The target is a winged helix-turn-helix domain-containing protein from Burkholderia.

Target sequence: MIQIGTLSVDFEQRDIRRQGASLRIGARALDILEVLHRASGSVVSKDDIMDAVWPGLIVEENRLQVHVATLRKALGTSRDLIKTVPGRGYLLVACASPGHRLDQ

Starting binder sequence: MTREEFIRMARRAKARTGGRDPEAFAIYMDAVIDTAQNASSDSDYRSIIRLLEDLLADAESPRSRREIRILRRAARELLRQFRRRERRRAAQ

Predicted structure:
């Protein structure tokens, strides 16, 4: 489990909790969160997110926007950790974590 | 109409409208608001219009339908204004 704002997340087990209670945010929303998390605070373009989450598919941006809204709702008071960078894409604000992650 | 006025209208509508799936309806309204706050491209405005069409299809009452239609008209005006600005910029 790792902590992302108000959420406890296990990407391998696909488990997401807020204050100990399981959340259901959907597989695509969790995939988006993982893409942003792996980018370690760097901006990920909308196209790159869509390519990673919907590989081989052409999808409209409104589908991405709905899932980002779902993530922000789940984050609650921590919603601002997911930032929209106009004209570029999205980022997840990097939190302090065990130092070995920064070495990769 | 300004983008800021649209956002205020959308927040007001979120408090006053609902859908047959209330949780999904609220998320879609949040997507409209979030997208409008950072809108910078033709596709951003087109996405807002598409989200409002989805909201209209799920609206639970005549009042909710009226409120969403007002937002959709406003969003179409924002897109028209954006396209006018882009045409003027390209002509300079």
């Amino acid at each position: 489990m790792i902590q992302i704002g108000t959420l406890s997340v296990d990407f391998e087990q696909r488990d997401i909790r807020r204050q100990g209670a399981s959340l259901r945010i959907g597989a695509r929303a969790l995939d988006i969160l993982e893409v942003l998390h792996r980018a370690s605070g760097s901006v990920v373009s909308k196209d790159d997110i869509m390519d990673a989450v919907w590989p081989g598919l052409i999808v409209e941006e409104n589908r991405l926007q709905v899932h980002v809204a779902t993530l922000r709702k789940a984050l609650g008071t921590s919603r601002d950790l997911i930032k929209t960078v106009p004209g570029r894409g999205y980022l997840l604000v990097a939190c302090a974590s065990p130092g070995h992650r920064l070495d990769q | 109409m300004t983008r800021e006025e649209f956002i205020r209208m959308a927040r007001r509508a979120k408090a006053r409208t609902g859908g047959r799936d209330p949780e999904a309806f609220a998320i879609y309204m949040d997507a409209v608001i979030d997208t409008a706050q950072n809108a910078s491209s033709d596709s951003d405005y087109r996405s807002i219009i598409r989200l409002l069409e989805d909201l209209l299809a799920d609206a639970e009452s005549p009042r909710s339908r009226r409120e969403i239609r007002i937002l959709r008209r406003a969003a179409r005006e924002l897109l028209r204004q954006f396209r006018r600005r882009e045409r003027r910029r390209a002509a300079q």

All structures and binding effects described here come from computation rather than measurement.

## Step 1: N38S+S43E

The starting binder is the first template. Its N38, in helix 2, rests against target T84 and P86, and its S43, in helix 3, hydrogen-bonds to target E61. The N38S+S43E variant is predicted to bind far worse. It cannot be placed reliably on the target, so its contacts are unknown. Glutamate may repel E61, though shortening N38 could also matter.

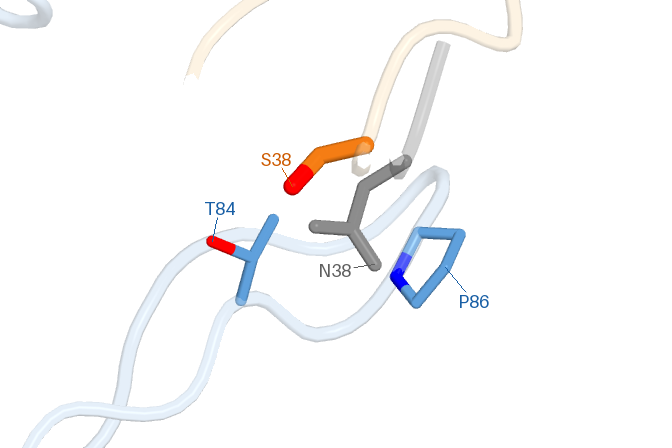
N38S overlaid on the template's pose, with the old side chain gray, the new one orange, and target T84 and P86 blue. Here and below, any dashes link polar atoms that lie close in one sampled model; the text counts only contacts that most of the models share.

## Step 2: S41R

Binder S41 lies in a loop and has no lasting contact with the target. With S41R, predicted binding gets much worse. No dependable binding arrangement emerges, and the serine's contacts offer no explanation. The template is unchanged.

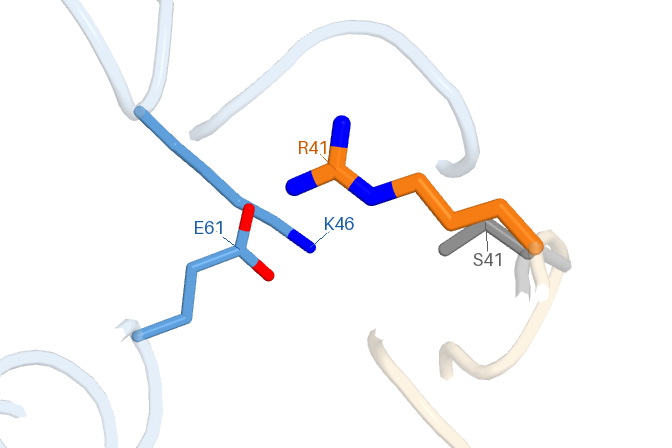
S41R overlaid on the template's pose, with target K46 and E61.

## Step 3: E23R

Binder E23, in helix 2, just grazes target K73. Evaluated computationally, E23R hurts binding badly. The binder's placement becomes uncertain, perhaps because a positive charge replaces a negative one near that lysine.

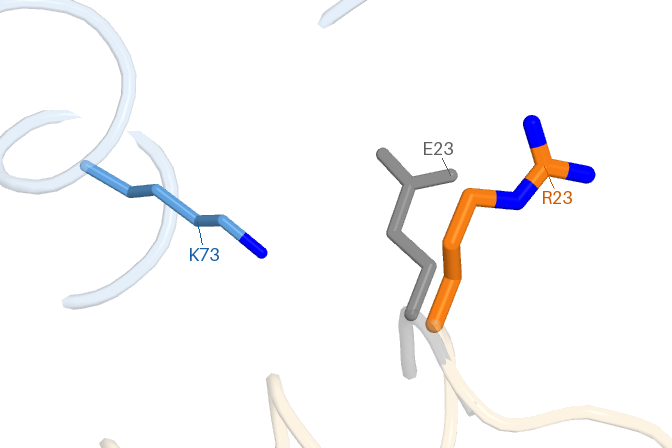
E23R, shown with target K73.

## Step 4: D30W+D34T

In binder helix 2, D30 brushes target A69, while D34 forms salt bridges with target R72 and R79. For modelled binding, D30W+D34T is highly detrimental. The complex is no longer well defined. Threonine cannot replace the charge pairing, and tryptophan may crowd the surface, but the two effects cannot be separated.

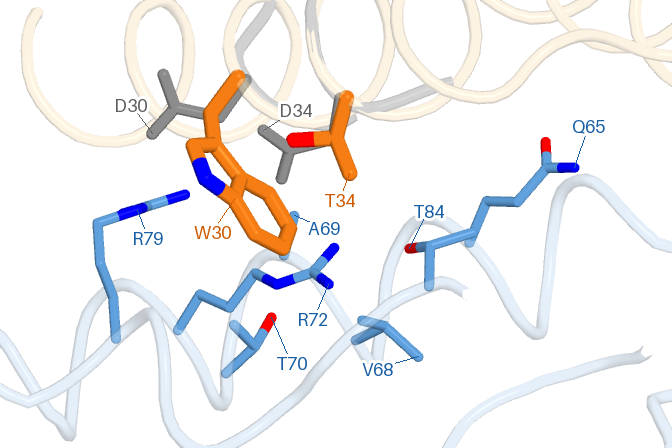
D30W+D34T overlaid on the template's pose, with target residues including A69, R72 and R79.

## Step 5: L51F

Binder L51, in helix 3, sits against target N62. The L51F mutation severely compromises predicted affinity and leaves no trustworthy docked structure. Both side chains are hydrophobic, so the likely problem is shape: a rigid ring may not fit where leucine does.

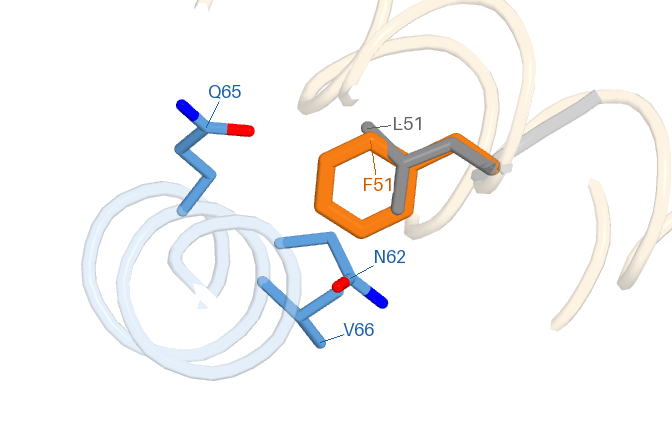
L51F overlaid on the template's pose, with target N62, Q65 and V66.

## Step 6: D30S+D44N

Binder D30 lightly touches target A69. Binder D44, in helix 3, forms a salt bridge with target K46 but also lies near the like-charged target E61. The D30S+D44N variant is expected to bind far worse, and its position is unresolved. Losing the bridge may outweigh any relief from repulsion, although D30S could contribute.

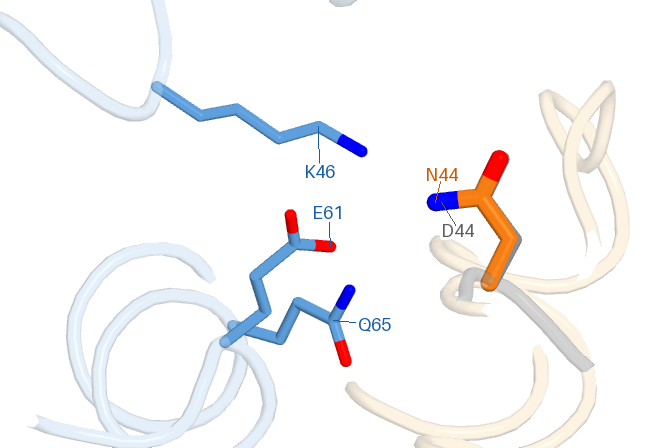
D44N overlaid on the template's pose, with target K46, E61 and Q65.

## Step 7: Y28W+S47Y

Binder Y28, in helix 2, leans on target V66, and binder S47, in helix 3, meets target N62. When it comes to Y28W+S47Y, computed binding falls sharply. No clear fit is found. Both mutations add bulk at existing contacts, so either might push the surfaces apart.

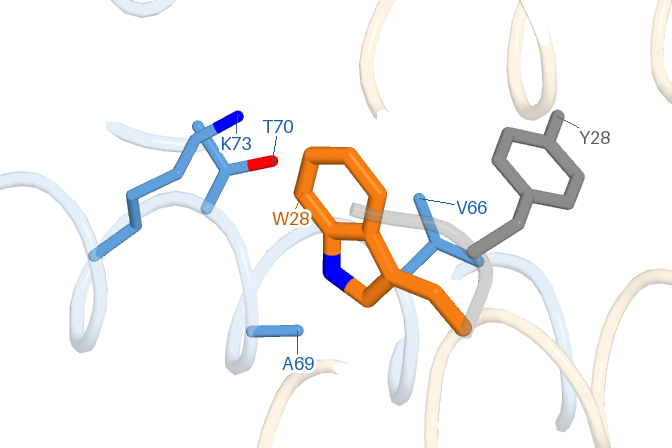
Y28W, shown with target V66, A69, T70 and K73.

## Step 8: D34G+S43N

Binder D34 pairs with target R72 and R79, and binder S43 hydrogen-bonds to target E61. In the prediction, D34G+S43N greatly hurts binding, leaving the new contacts undetermined. Glycine removes the charge and tends to destabilize helices, while asparagine may not reproduce the serine's hydrogen bond.

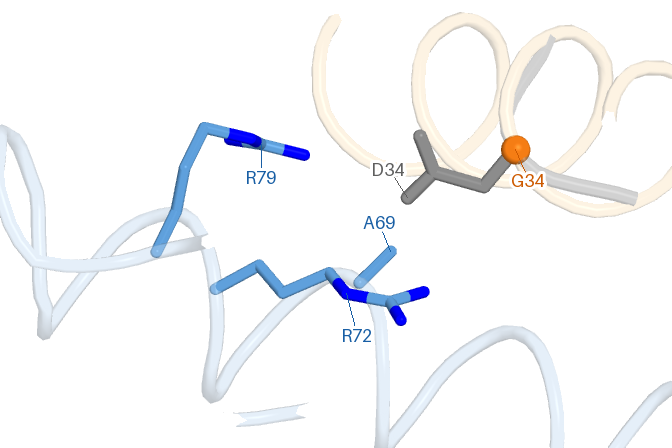
D34G overlaid on the template's pose, with target A69, R72 and R79.

## Step 9: D30E+S47K

Binder D30 skims target A69, and binder S47 lies against target N62. For predicted binding, D30E+S47K is strongly detrimental. The variant has no settled orientation. A long lysine may fit poorly in the serine's space, but it is not tested alone. The starting binder remains the template.

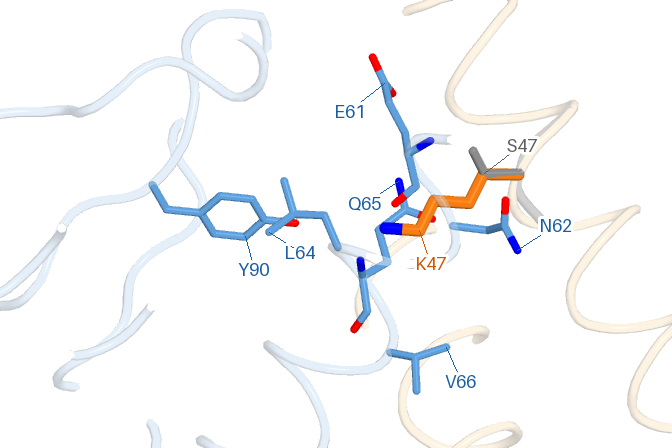
S47K overlaid on the template's pose, with target residues including E61, N62 and Q65.

## Step 10: A26E+S40A

Binder A26, in helix 2, has no consistent target contact, while the binder's loop residue S40 hydrogen-bonds to the backbone of target G87. Together, A26E+S40A boosts predicted affinity, and this variant becomes the template.

E26 forms a salt bridge with target K73, and A40 trades the hydrogen bond for contact with target P86. Glutamate supplies reach and charge that alanine lacks, and a methyl group suits proline's nonpolar ring. Either mutation, or both, could account for the gain.

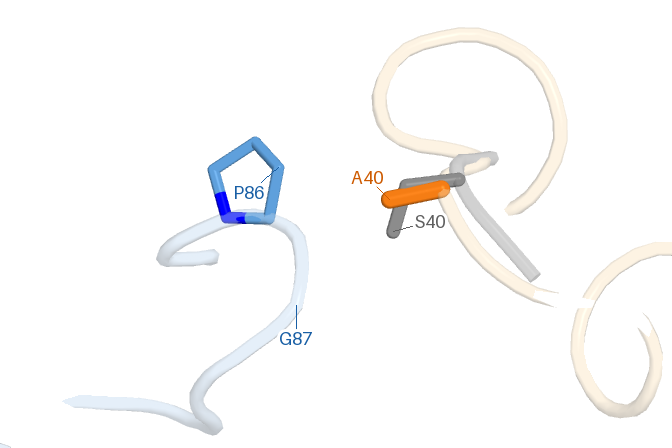
S40A, shown with target P86 and G87.

## Step 11: N38Y+L51R

In the new template, N38 still contacts target T84 and P86, and L51 contacts target N62. The N38Y+L51R variant is predicted to bind much more weakly, with no reliable structure for the complex. Tyrosine may be too large, or a charged arginine may be a poor substitute for leucine.

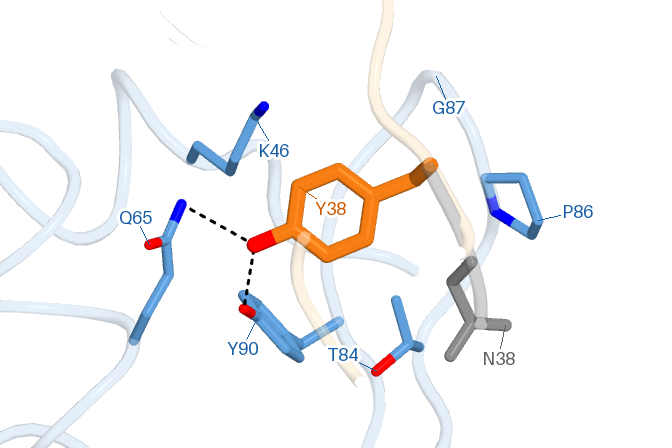
N38Y, shown with target residues including T84, P86 and G87.

## Step 12: Y28F+L51I

Binder Y28 rests on target V66, and binder L51 on target N62. With Y28F+L51I, modelled binding gets far worse.

The binder shifts. F28 now meets target V66, H67 and T70, and I51 meets target R63 and V66. Binder E23 and I27 gain contacts with target K73 and T70, respectively, and binder T35 hydrogen-bonds to target N62. However, the salt bridges from binder E26 to target K73 and from binder D34 to target R72 and R79 disappear. The added contacts apparently fail to make up for them, so even conservative mutations can be costly.

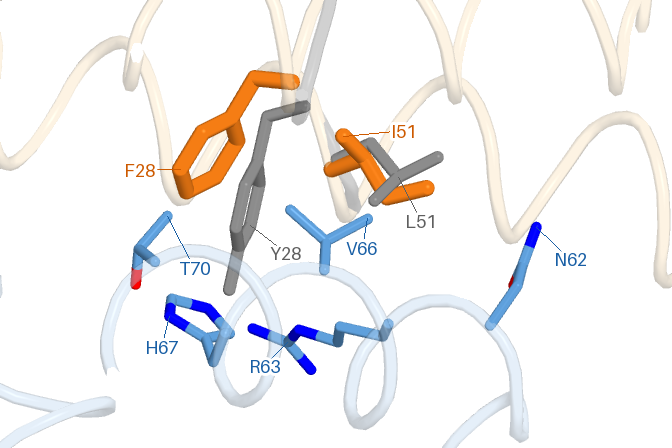
Y28F+L51I, with the old binder overlaid on the new pose beside target N62, R63, V66, H67 and T70.

## Step 13: A31F

Binder A31, in helix 2, makes only glancing contact with target Q65, V66 and A69. When modelled, A31F hurts binding severely, and the docking becomes ambiguous. Light contact need not mean spare room: the ring probably collides with the target helix.

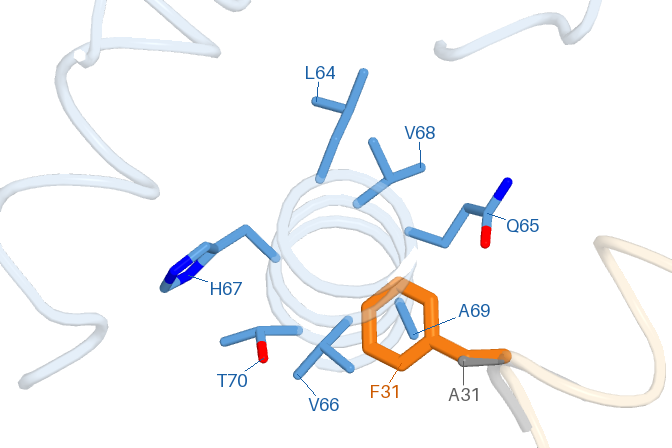
A31F overlaid on the template's pose, with target residues including Q65, V66 and A69.

## Step 14: S41R

Binder S41 still lacks a stable target contact in the template carrying A26E+S40A. For predicted binding, S41R is beneficial here, and it joins the template.

R41 only brushes target G87, which does little to explain the gain. The same mutation was strongly unfavorable in step 2, so its effect appears to depend on the background. The neighboring A40 might position the loop differently, but E26 has also been added.

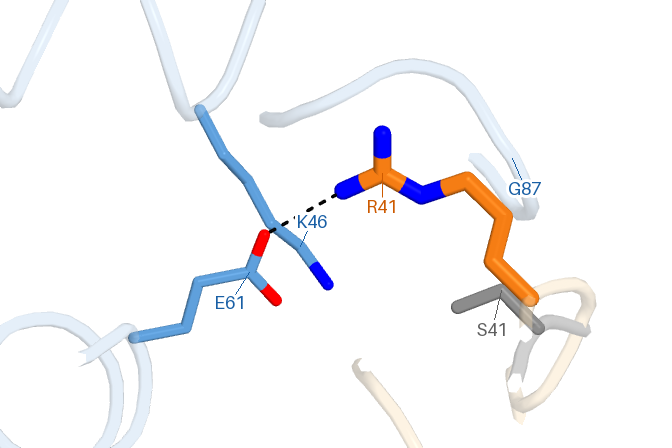
S41R, shown with target K46, E61 and G87.

## Step 15: D44K

Binder D44 bridges to target K46 while sitting close to target E61. The D44K mutation heavily compromises computed affinity, and no credible binding mode remains. Lysine could in principle attract E61, but it removes the bridge and may repel K46. As in step 6, pairing with K46 seems to matter more.

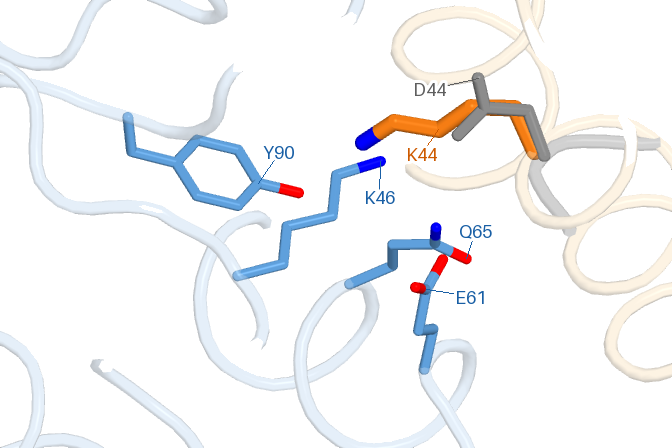
D44K overlaid on the template's pose, with target K46, E61, Q65 and Y90.

## Step 16: N38R+L51D

Binder N38 lies against target T84 and P86, and binder L51 against target N62. The N38R+L51D variant is expected to bind far worse, and its contacts cannot be assigned. Arginine may crowd its site, while aspartate gives up leucine's nonpolar surface. Either could be responsible.

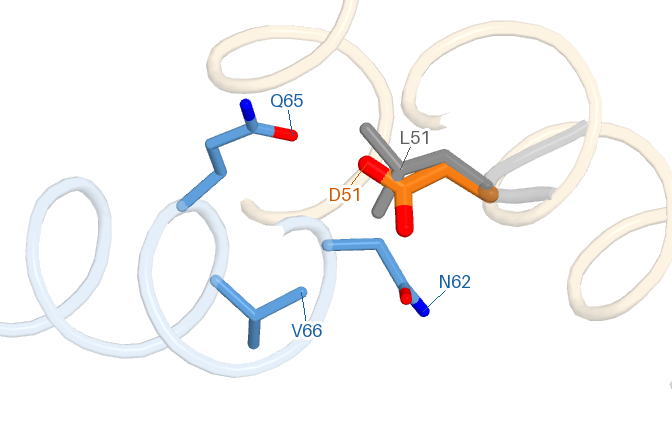
L51D overlaid on the template's pose, with target N62, Q65 and V66.

## Step 17: A40Y

The binder's loop residue A40 nestles against target P86. With A40Y, predicted binding drops steeply, so the template stays as it is.

Y40 contacts target G87 instead. Binder I27 gains contact with target T70, and binder R41 forms a salt bridge with target D47. The decline despite these additions suggests that a small residue suits this loop better.

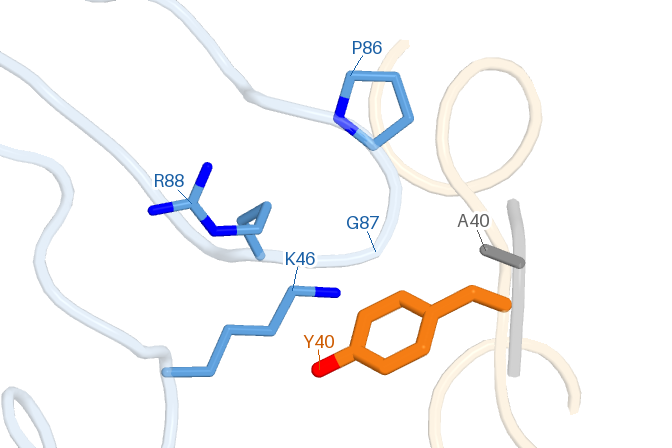
A40Y, shown with target K46, P86, G87 and R88.

## What this target wants from a binder

The best design carries A26E+S40A+S41R and is predicted to bind far better than the start, with a confidently modelled interface.

Final binder sequence: MTREEFIRMARRAKARTGGRDPEAFEIYMDAVIDTAQNAARDSDYRSIIRLLEDLLADAESPRSRREIRILRRAARELLRQFRRRERRRAAQ

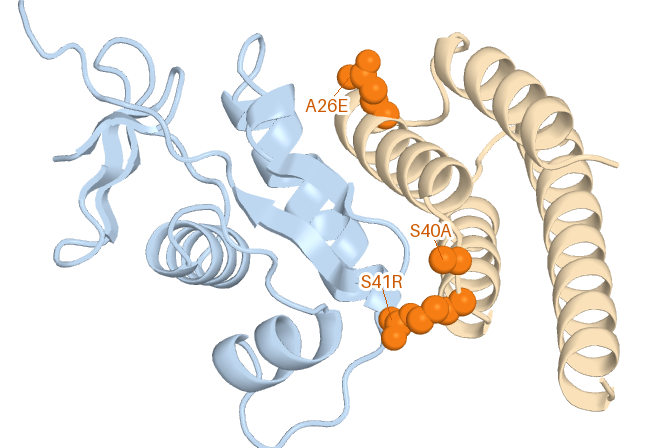
The final complex, with the target pale blue, the binder pale orange and the side chains of A26E+S40A+S41R as orange spheres.

The predictions favor complementary charges: acidic binder residues at 26, 34 and 44 facing target K73, R72 and K46, respectively, and binder R50 facing target E60. Helix 2 supplies close packing, with I27 on target A69 and K73, Y28 on V66, T35 on Q65, and N38 on T84 and P86. In helix 3, S43 hydrogen-bonds to target E61, while S47, R50 and L51 gather around target N62.

They also favor small side chains at binder positions 31 and 40, leucine at 51, and arginine at 41 when A26E+S40A is present. They disfavor aromatic rings at 31, 40 and 51, and charge reversal at 23 or 44. Keeping binder Y28, D30, D34, N38, S43 and S47 looks prudent too, although that evidence comes only from paired mutations.